# Nanobody mutants against a DUF3572 protein

The target is a DUF3572 domain-containing protein from Hyphomicrobiales.

Target sequence: MLELRTLRRAPDIDAEAVAIDALAFIAGDQELLGRFLDLTGLRADEIRAAAGQPGFLVGVLDFVLAHEPTLVTFCQNTATEPEMIQIARDRLDGATAR

Starting nanobody: QVQLVESGGALVQPGGSLRLSCAASGFISGTLLSRWYRQAPGKEREWVAGIRGQSGSTNYEDSVKGRFTISRDDARNTVYLQMNSLKPEDTAVYYCAKTIWIGDGFLRLYWGQGTQVTVSS

The predicted pose of the binder on its target:
Amino acid sequence: MLELRTLRRAPDIDAEAVAIDALAFIAGDQELLGRFLDLTGLRADEIRAAAGQPGFLVGVLDFVLAHEPTLVTFCQNTATEPEMIQIARDRLDGATAR
Amino acid sequence: QVQLVESGGALVQPGGSLRLSCAASGFISGTLLSRWYRQAPGKEREWVAGIRGQSGSTNYEDSVKGRFTISRDDARNTVYLQMNSLKPEDTAVYYCAKTIWIGDGFLRLYWGQGTQVTVSS
Repeated sequence: MLELRTLRRAPDIDAEAVAIDALAFIAGDQELLGRFLDLTGLRADEIRAAAGQPGFLVGVLDFVLAHEPTLVTFCQNTATEPEMIQIARDRLDGATAR
Repeated sequence: QVQLVESGGALVQPGGSLRLSCAASGFISGTLLSRWYRQAPGKEREWVAGIRGQSGSTNYEDSVKGRFTISRDDARNTVYLQMNSLKPEDTAVYYCAKTIWIGDGFLRLYWGQGTQVTVSS
């Protein structure tokens, strides 16, 4: 029998929305936001403009993926499987890299 | 503080239509993303539809494509879900979620309290 998971190989998710959820997750945690700003070199008041730039949302997902405790907490808070975060990141990167 | 209020849920017969509204109040400097979710009894909350605040691009979960339409009124900070050709499987509490800029550099996800949609003969 063909497994249902195999038949849903292309999950019905919006990769940009996943990254936006990740950004809001980061922005809602004072310590996490501080680490994000330190890594990116951004000031807090620059995030809105940066979110409109190509590749920024890929970088947001990379930040989450690089820190397993952050990834686990994000996935629990959004009821999202960790595999979906990687899929979203790759989908966004394919769109922006071209 | 930002509050989201859904309205428009009702009891409707199969094949019927409903229009849900989600109005946001409070200080809002912009909306990045608006979405509808639904949760049937005993099930996980699931995504239904989304609309981008800037581009207006829309996306839908497969089972509602062609039947549901998400739209927005930016001047009123309101998002709508037009639901046509309703089926019993659409029965759920429908929740609005908005990801909103609160001043410079602050982005917050807000949820409404939900509105009940029941599709039954």

All structures and binding changes here are computational predictions, not laboratory measurements.

## 1. L32V+L33I

What happens when two CDR1 leucines become beta-branched in L32V+L33I?

The mutant is predicted to weaken binding. In the parent, here the starting nanobody, both leucines rest on target I20, and L33 also meets target A17. The mutant has no reliable pose, so a poorer fit there is only an inference.

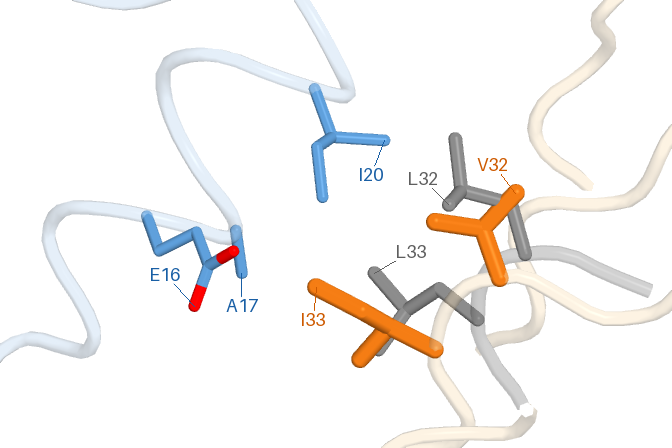
L32V+L33I beside target E16, A17 and I20, with old side chains gray, new ones orange and target residues blue. Here and below, any dashes link polar atoms that lie close in one sampled model; the description keeps to bonds found in a majority of the models.

## 2. L32D+T99V

How does L32D+T99V compare with the parent?

It underperforms badly in silico. Binder L32 and CDR3 residue T99 both lie against target I20, and the mutant cannot be placed with confidence. Burying aspartate against isoleucine is plausibly costly, although T99V may contribute too.

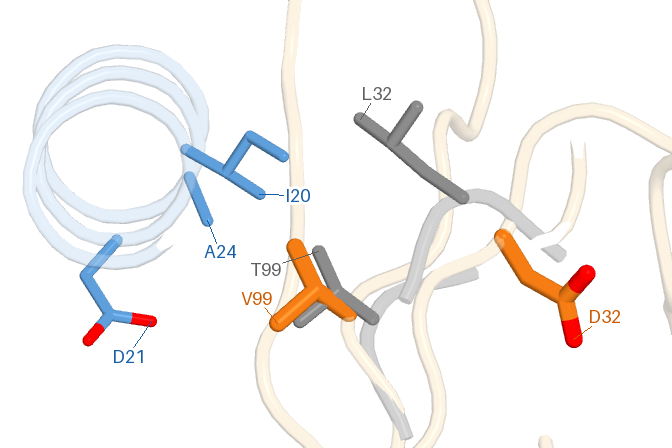
L32D+T99V laid onto the parent's pose, near target I20, D21 and A24.

## 3. N59D

What does N59D do in CDR2?

It is predicted to destabilize the complex greatly. The parent's N59 hydrogen-bonds to target D14. Aspartate has a similar shape but may repel that acid, though no dependable pose emerges to confirm this.

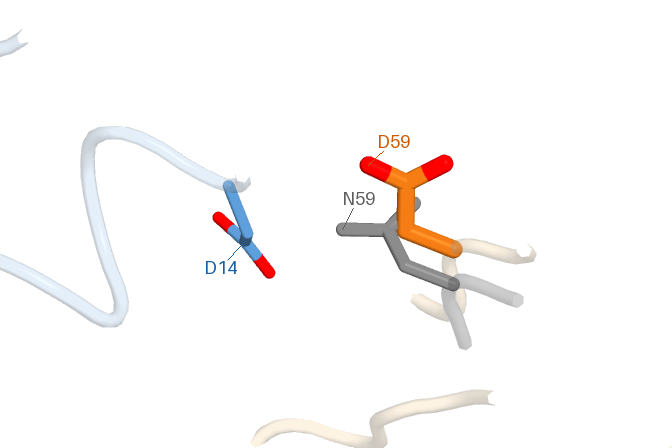
N59D next to target D14.

## 4. G30W+N59R

What if position 59 turns positive and CDR1 gains bulk, in G30W+N59R?

Predicted binding weakens sharply. Binder G30 only grazes target R48, while N59 bonds to target D14. Either large replacement might crowd the interface, but the mutant's placement is uncertain and neither mutation is tested alone.

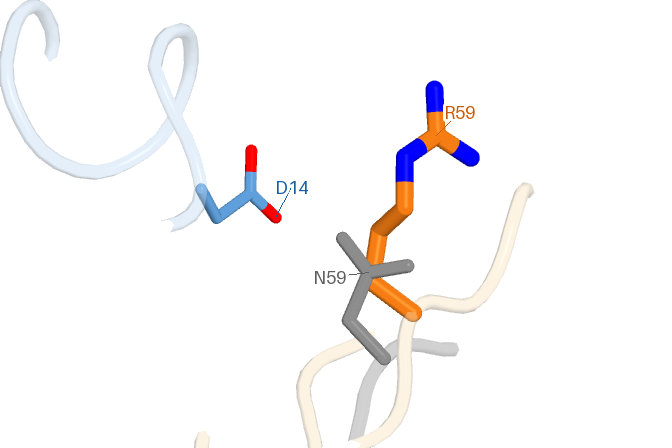
N59R next to target D14.

## 5. Q54D

How does an acid elsewhere in CDR2, Q54D, fare?

It outperforms the parent in silico and becomes the new parent. Q54 has no steady partner, and D54 only brushes target A51 and G52. Binder R52 gains packing on target I20, while N59 loses its hydrogen bond to target D14. The benefit may therefore be indirect.

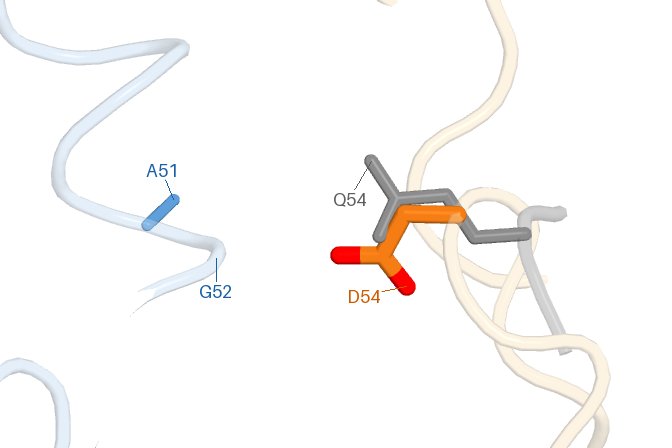
Q54D near target A51 and G52.

## 6. L107F

What follows from an aromatic ring in CDR3, L107F?

The complex is predicted to be much less stable. L107 sits against L23 and A24 on a target helix. Phenylalanine may be too bulky there, although the mutant gives no trustworthy pose.

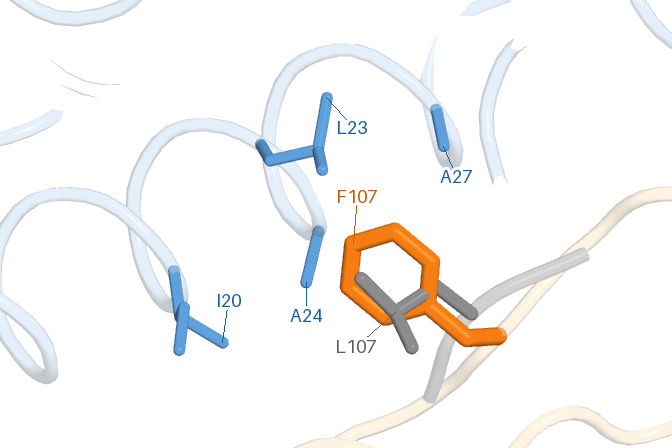
L107F overlaid on the parent's pose, with target I20, L23, A24 and A27.

## 7. L32V

What does L32V do on its own?

It is predicted to weaken binding. Valine still reaches target I20, but binder L33 and R52 both lose their packing on it. The longer leucine may help seat its neighbours around I20.

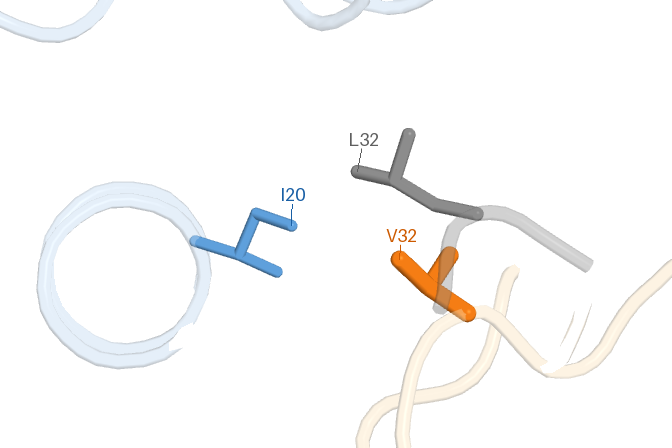
L32V beside target I20.

## 8. G105V

What comes of adding a side chain in CDR3 with G105V?

The mutation is predicted to strengthen binding and is carried forward with Q54D. Glycine skims target A27 and A44, whereas valine packs against A44. Binder G103 and D104 gain backbone hydrogen bonds to target R48, and F106 settles on target A27, suggesting that valine steadies the loop.

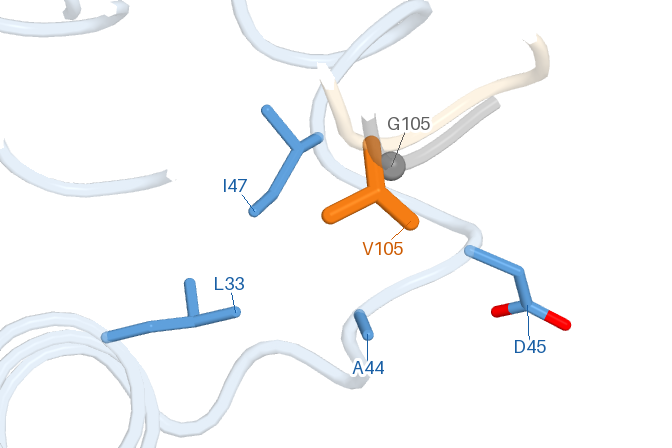
G105V among target L33, A44, D45 and I47.

## 9. D104V+F106W

How does changing both neighbours of V105, D104V+F106W, turn out?

The mutant falls far below the parent in silico. V104 still touches target D45, but the backbone bonds from binder positions 103 and 104 to target R48 disappear. W106 merely grazes target A27 and Q30, where F106 rests on A27. Either mutation could be shifting the loop.

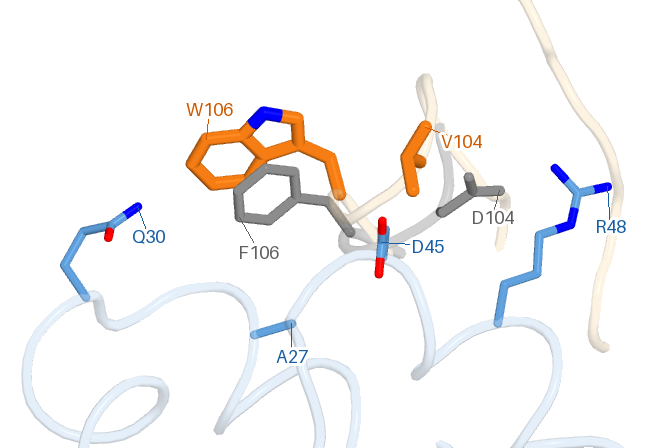
D104V+F106W with target A27, Q30, D45 and R48.

## 10. D54F+F106M

What is the effect of D54F+F106M?

It is predicted to destabilize the complex severely. In the parent, D54 lightly touches target A51 and G52, and F106 lies on target A27. With the mutant's pose unresolved, the contacts do not explain the loss.

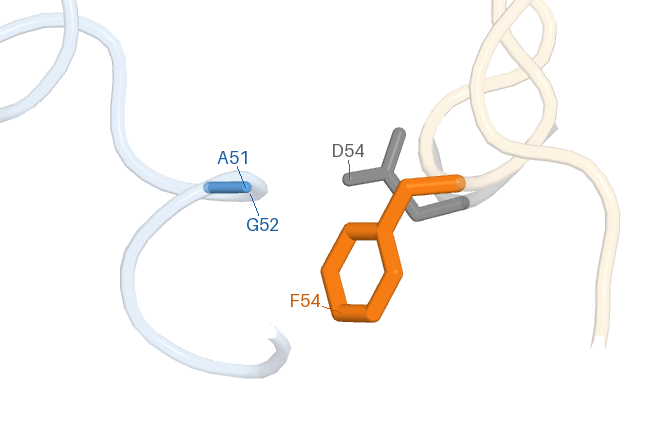
D54F near target A51 and G52.

## 11. R52Y+W101D

Where does R52Y+W101D stand against the parent?

It underperforms by a wide margin in silico. Binder R52 forms a salt bridge with target E16 and hydrogen-bonds to the A51 backbone, while W101 covers target I47, R48 and A51. No convincing pose remains. Losing the charge pair, the broad ring or both could be responsible.

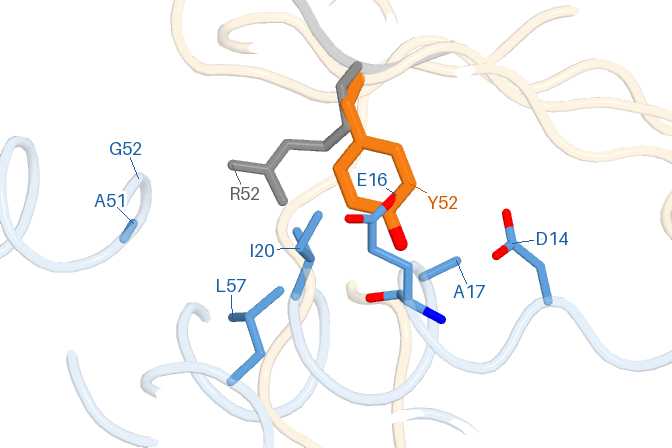
R52Y placed on the parent's pose, with target D14, E16, A17, I20, A51, G52 and L57.

## 12. L33K+L107F

What happens when a CDR1 lysine accompanies the ring at 107, in L33K+L107F?

Binding is predicted to be far weaker. Yet binder K33 trades target A17 for salt bridges with D14 and E16, F107 adds target I20, and N59 regains its bond to D14. These contacts do not explain the drop. Since L107F alone is very damaging in mutant 6, the lysine's share is unknown.

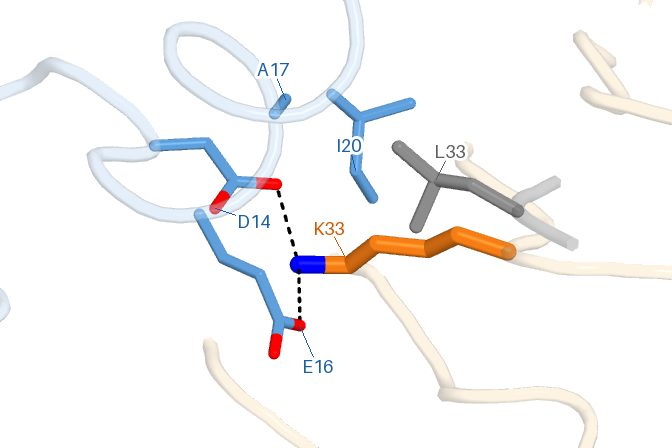
Binder L33K with target D14, E16, A17 and I20.

## 13. V105K

How does the long, charged side chain of V105K compare?

It is predicted to destabilize the complex. Lysine meets target A44 just as valine does, so the contacts offer no explanation. A compact nonpolar group may simply suit alanine's methyl better.

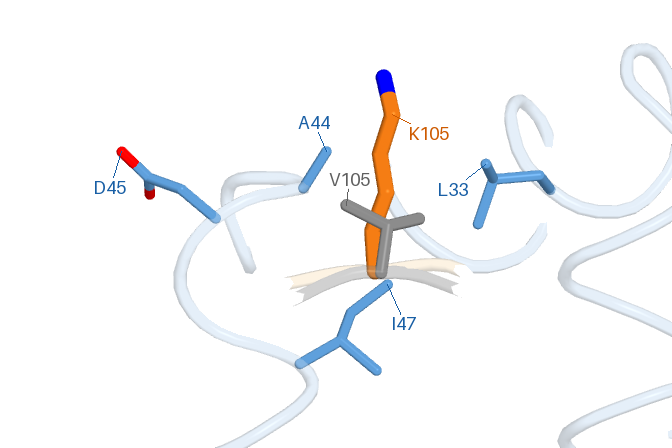
V105K among target L33, A44, D45 and I47.

## 14. G103S+F106D

What does a more polar CDR3, G103S+F106D, bring?

The pair is predicted to stabilize the complex, and this mutant becomes the parent. Neither new residue holds a steady contact, so the G103 bond to target R48 and the F106 packing on target A27 are gone. However, binder D104 leaves target D45 to pack against R48 and form a salt bridge with it. Swapping a like-charged neighbour for an opposite one may explain the gain, which cannot be assigned to either mutation.

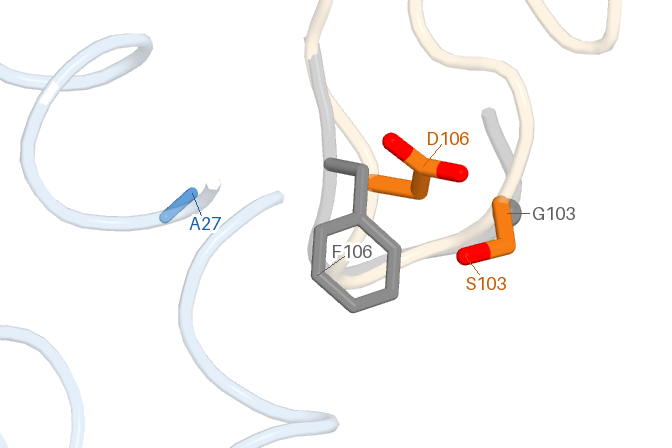
G103S+F106D with target A27.

## 15. L107V

What if position 107 shrinks, as in L107V?

Predicted binding is essentially unchanged, and the parent stays. Valine keeps target A24 but loses L23. Together with L107F, this suggests that the site tolerates less bulk more readily than more.

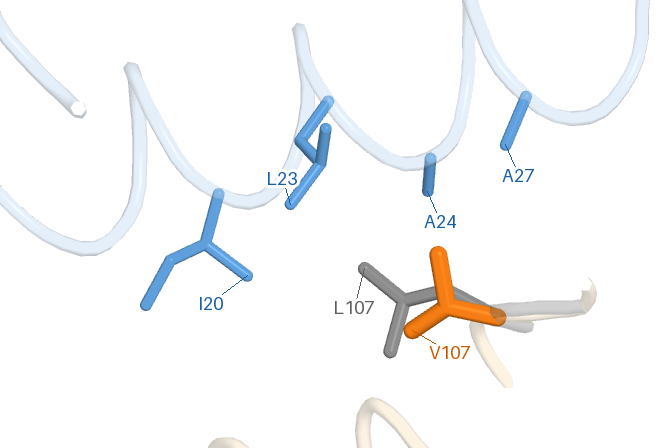
L107V beside target I20, L23, A24 and A27.

## 16. L33M

How does a flexible methionine behave in the binder's L33M?

It performs about level with the parent in silico and is not kept. Methionine retains target A17 and I20 and adds E16, while binder W101 loses target A51. Either nonpolar side chain appears to serve.

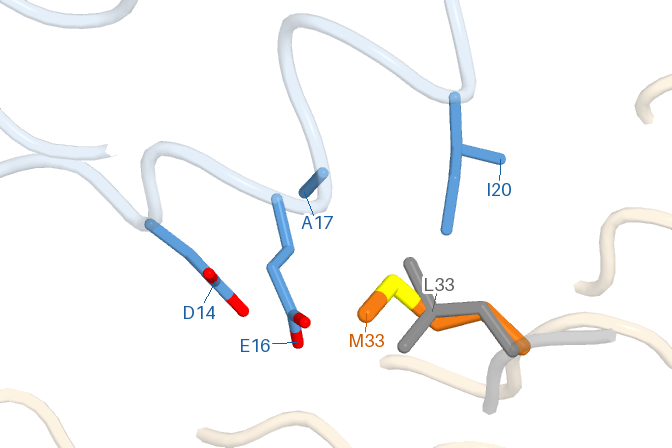
Binder L33M with target D14, E16, A17 and I20.

## 17. T99L

What results from the larger, nonpolar side chain of T99L?

A large loss of binding is predicted. T99 nestles against target I20, and the mutant finds no well-defined pose. Space may be tight, or the hydroxyl may matter, as T99V in mutant 2 also removes it.

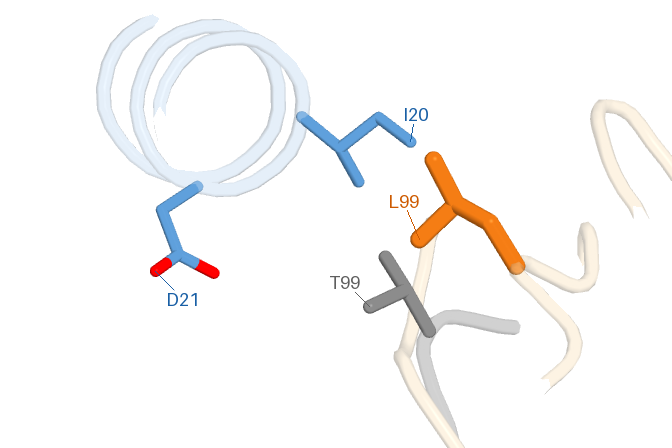
T99L near target I20 and D21.

## 18. R35Y

What does R35Y do in CDR1?

It underperforms the parent in silico. Arginine touches target A17 and forms a salt bridge with D21, whereas tyrosine packs against D21 and hydrogen-bonds to it. Binder N59 regains target D14, but W101 loses A51 and D104 loses its packing on R48. A neutral hydrogen bond seems a poor substitute for the charge pair.

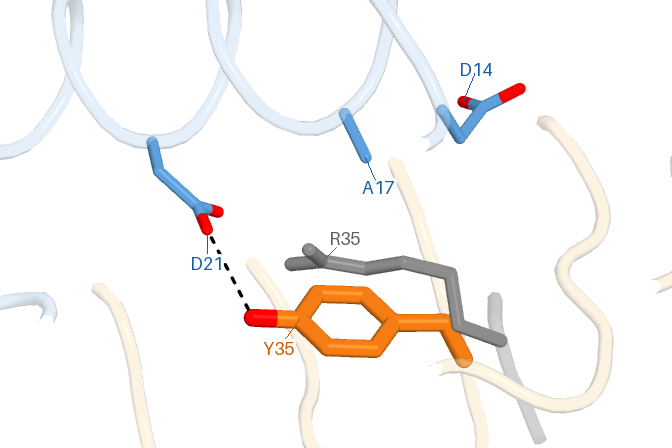
R35Y with target D14, A17 and D21.

## What the target wants from a binder

The best design is mutant 14, which carries Q54D+G103S+G105V+F106D. It far outperforms the start in silico, and its interface is predicted with confidence.

Its sequence: QVQLVESGGALVQPGGSLRLSCAASGFISGTLLSRWYRQAPGKEREWVAGIRGDSGSTNYEDSVKGRFTISRDDARNTVYLQMNSLKPEDTAVYYCAKTIWISDVDLRLYWGQGTQVTVSS

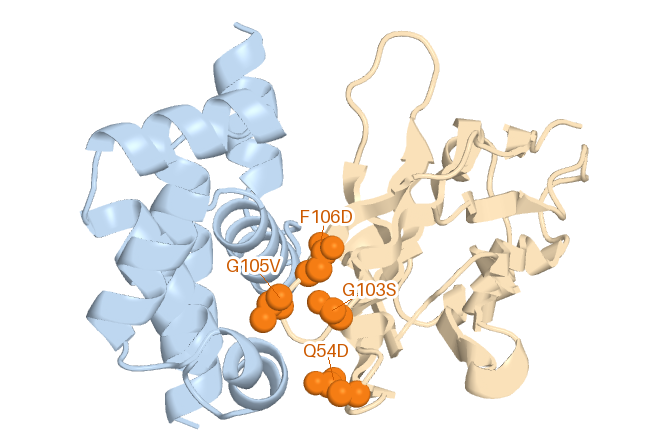
The whole final complex, with the target pale blue, the binder pale orange and side chains that differ from the start as orange spheres.

The predictions favor a closely fitted, mostly nonpolar patch over target A17, I20, L23 and A24. On the binder, that means leucine at 32, leucine or methionine at 33, threonine at 99, and leucine or valine at 107. Beside this patch, binder R35 and R52 supply positive charge to target D21 and E16, and aspartate is preferred to glutamine at 54.

Along target A44 to A51, the favored design lays down the broad ring of W101 and a compact valine at 105. It holds target R48 through hydrogen bonds from S29 and through both the backbone and the acid of D104.

The predictions argue against phenylalanine at binder position 107, leucine at 99, valine at 32, lysine at 105, tyrosine at 35 and aspartate at 59. Replacing R52 and W101 together is also strongly disfavored, though their separate roles are untested.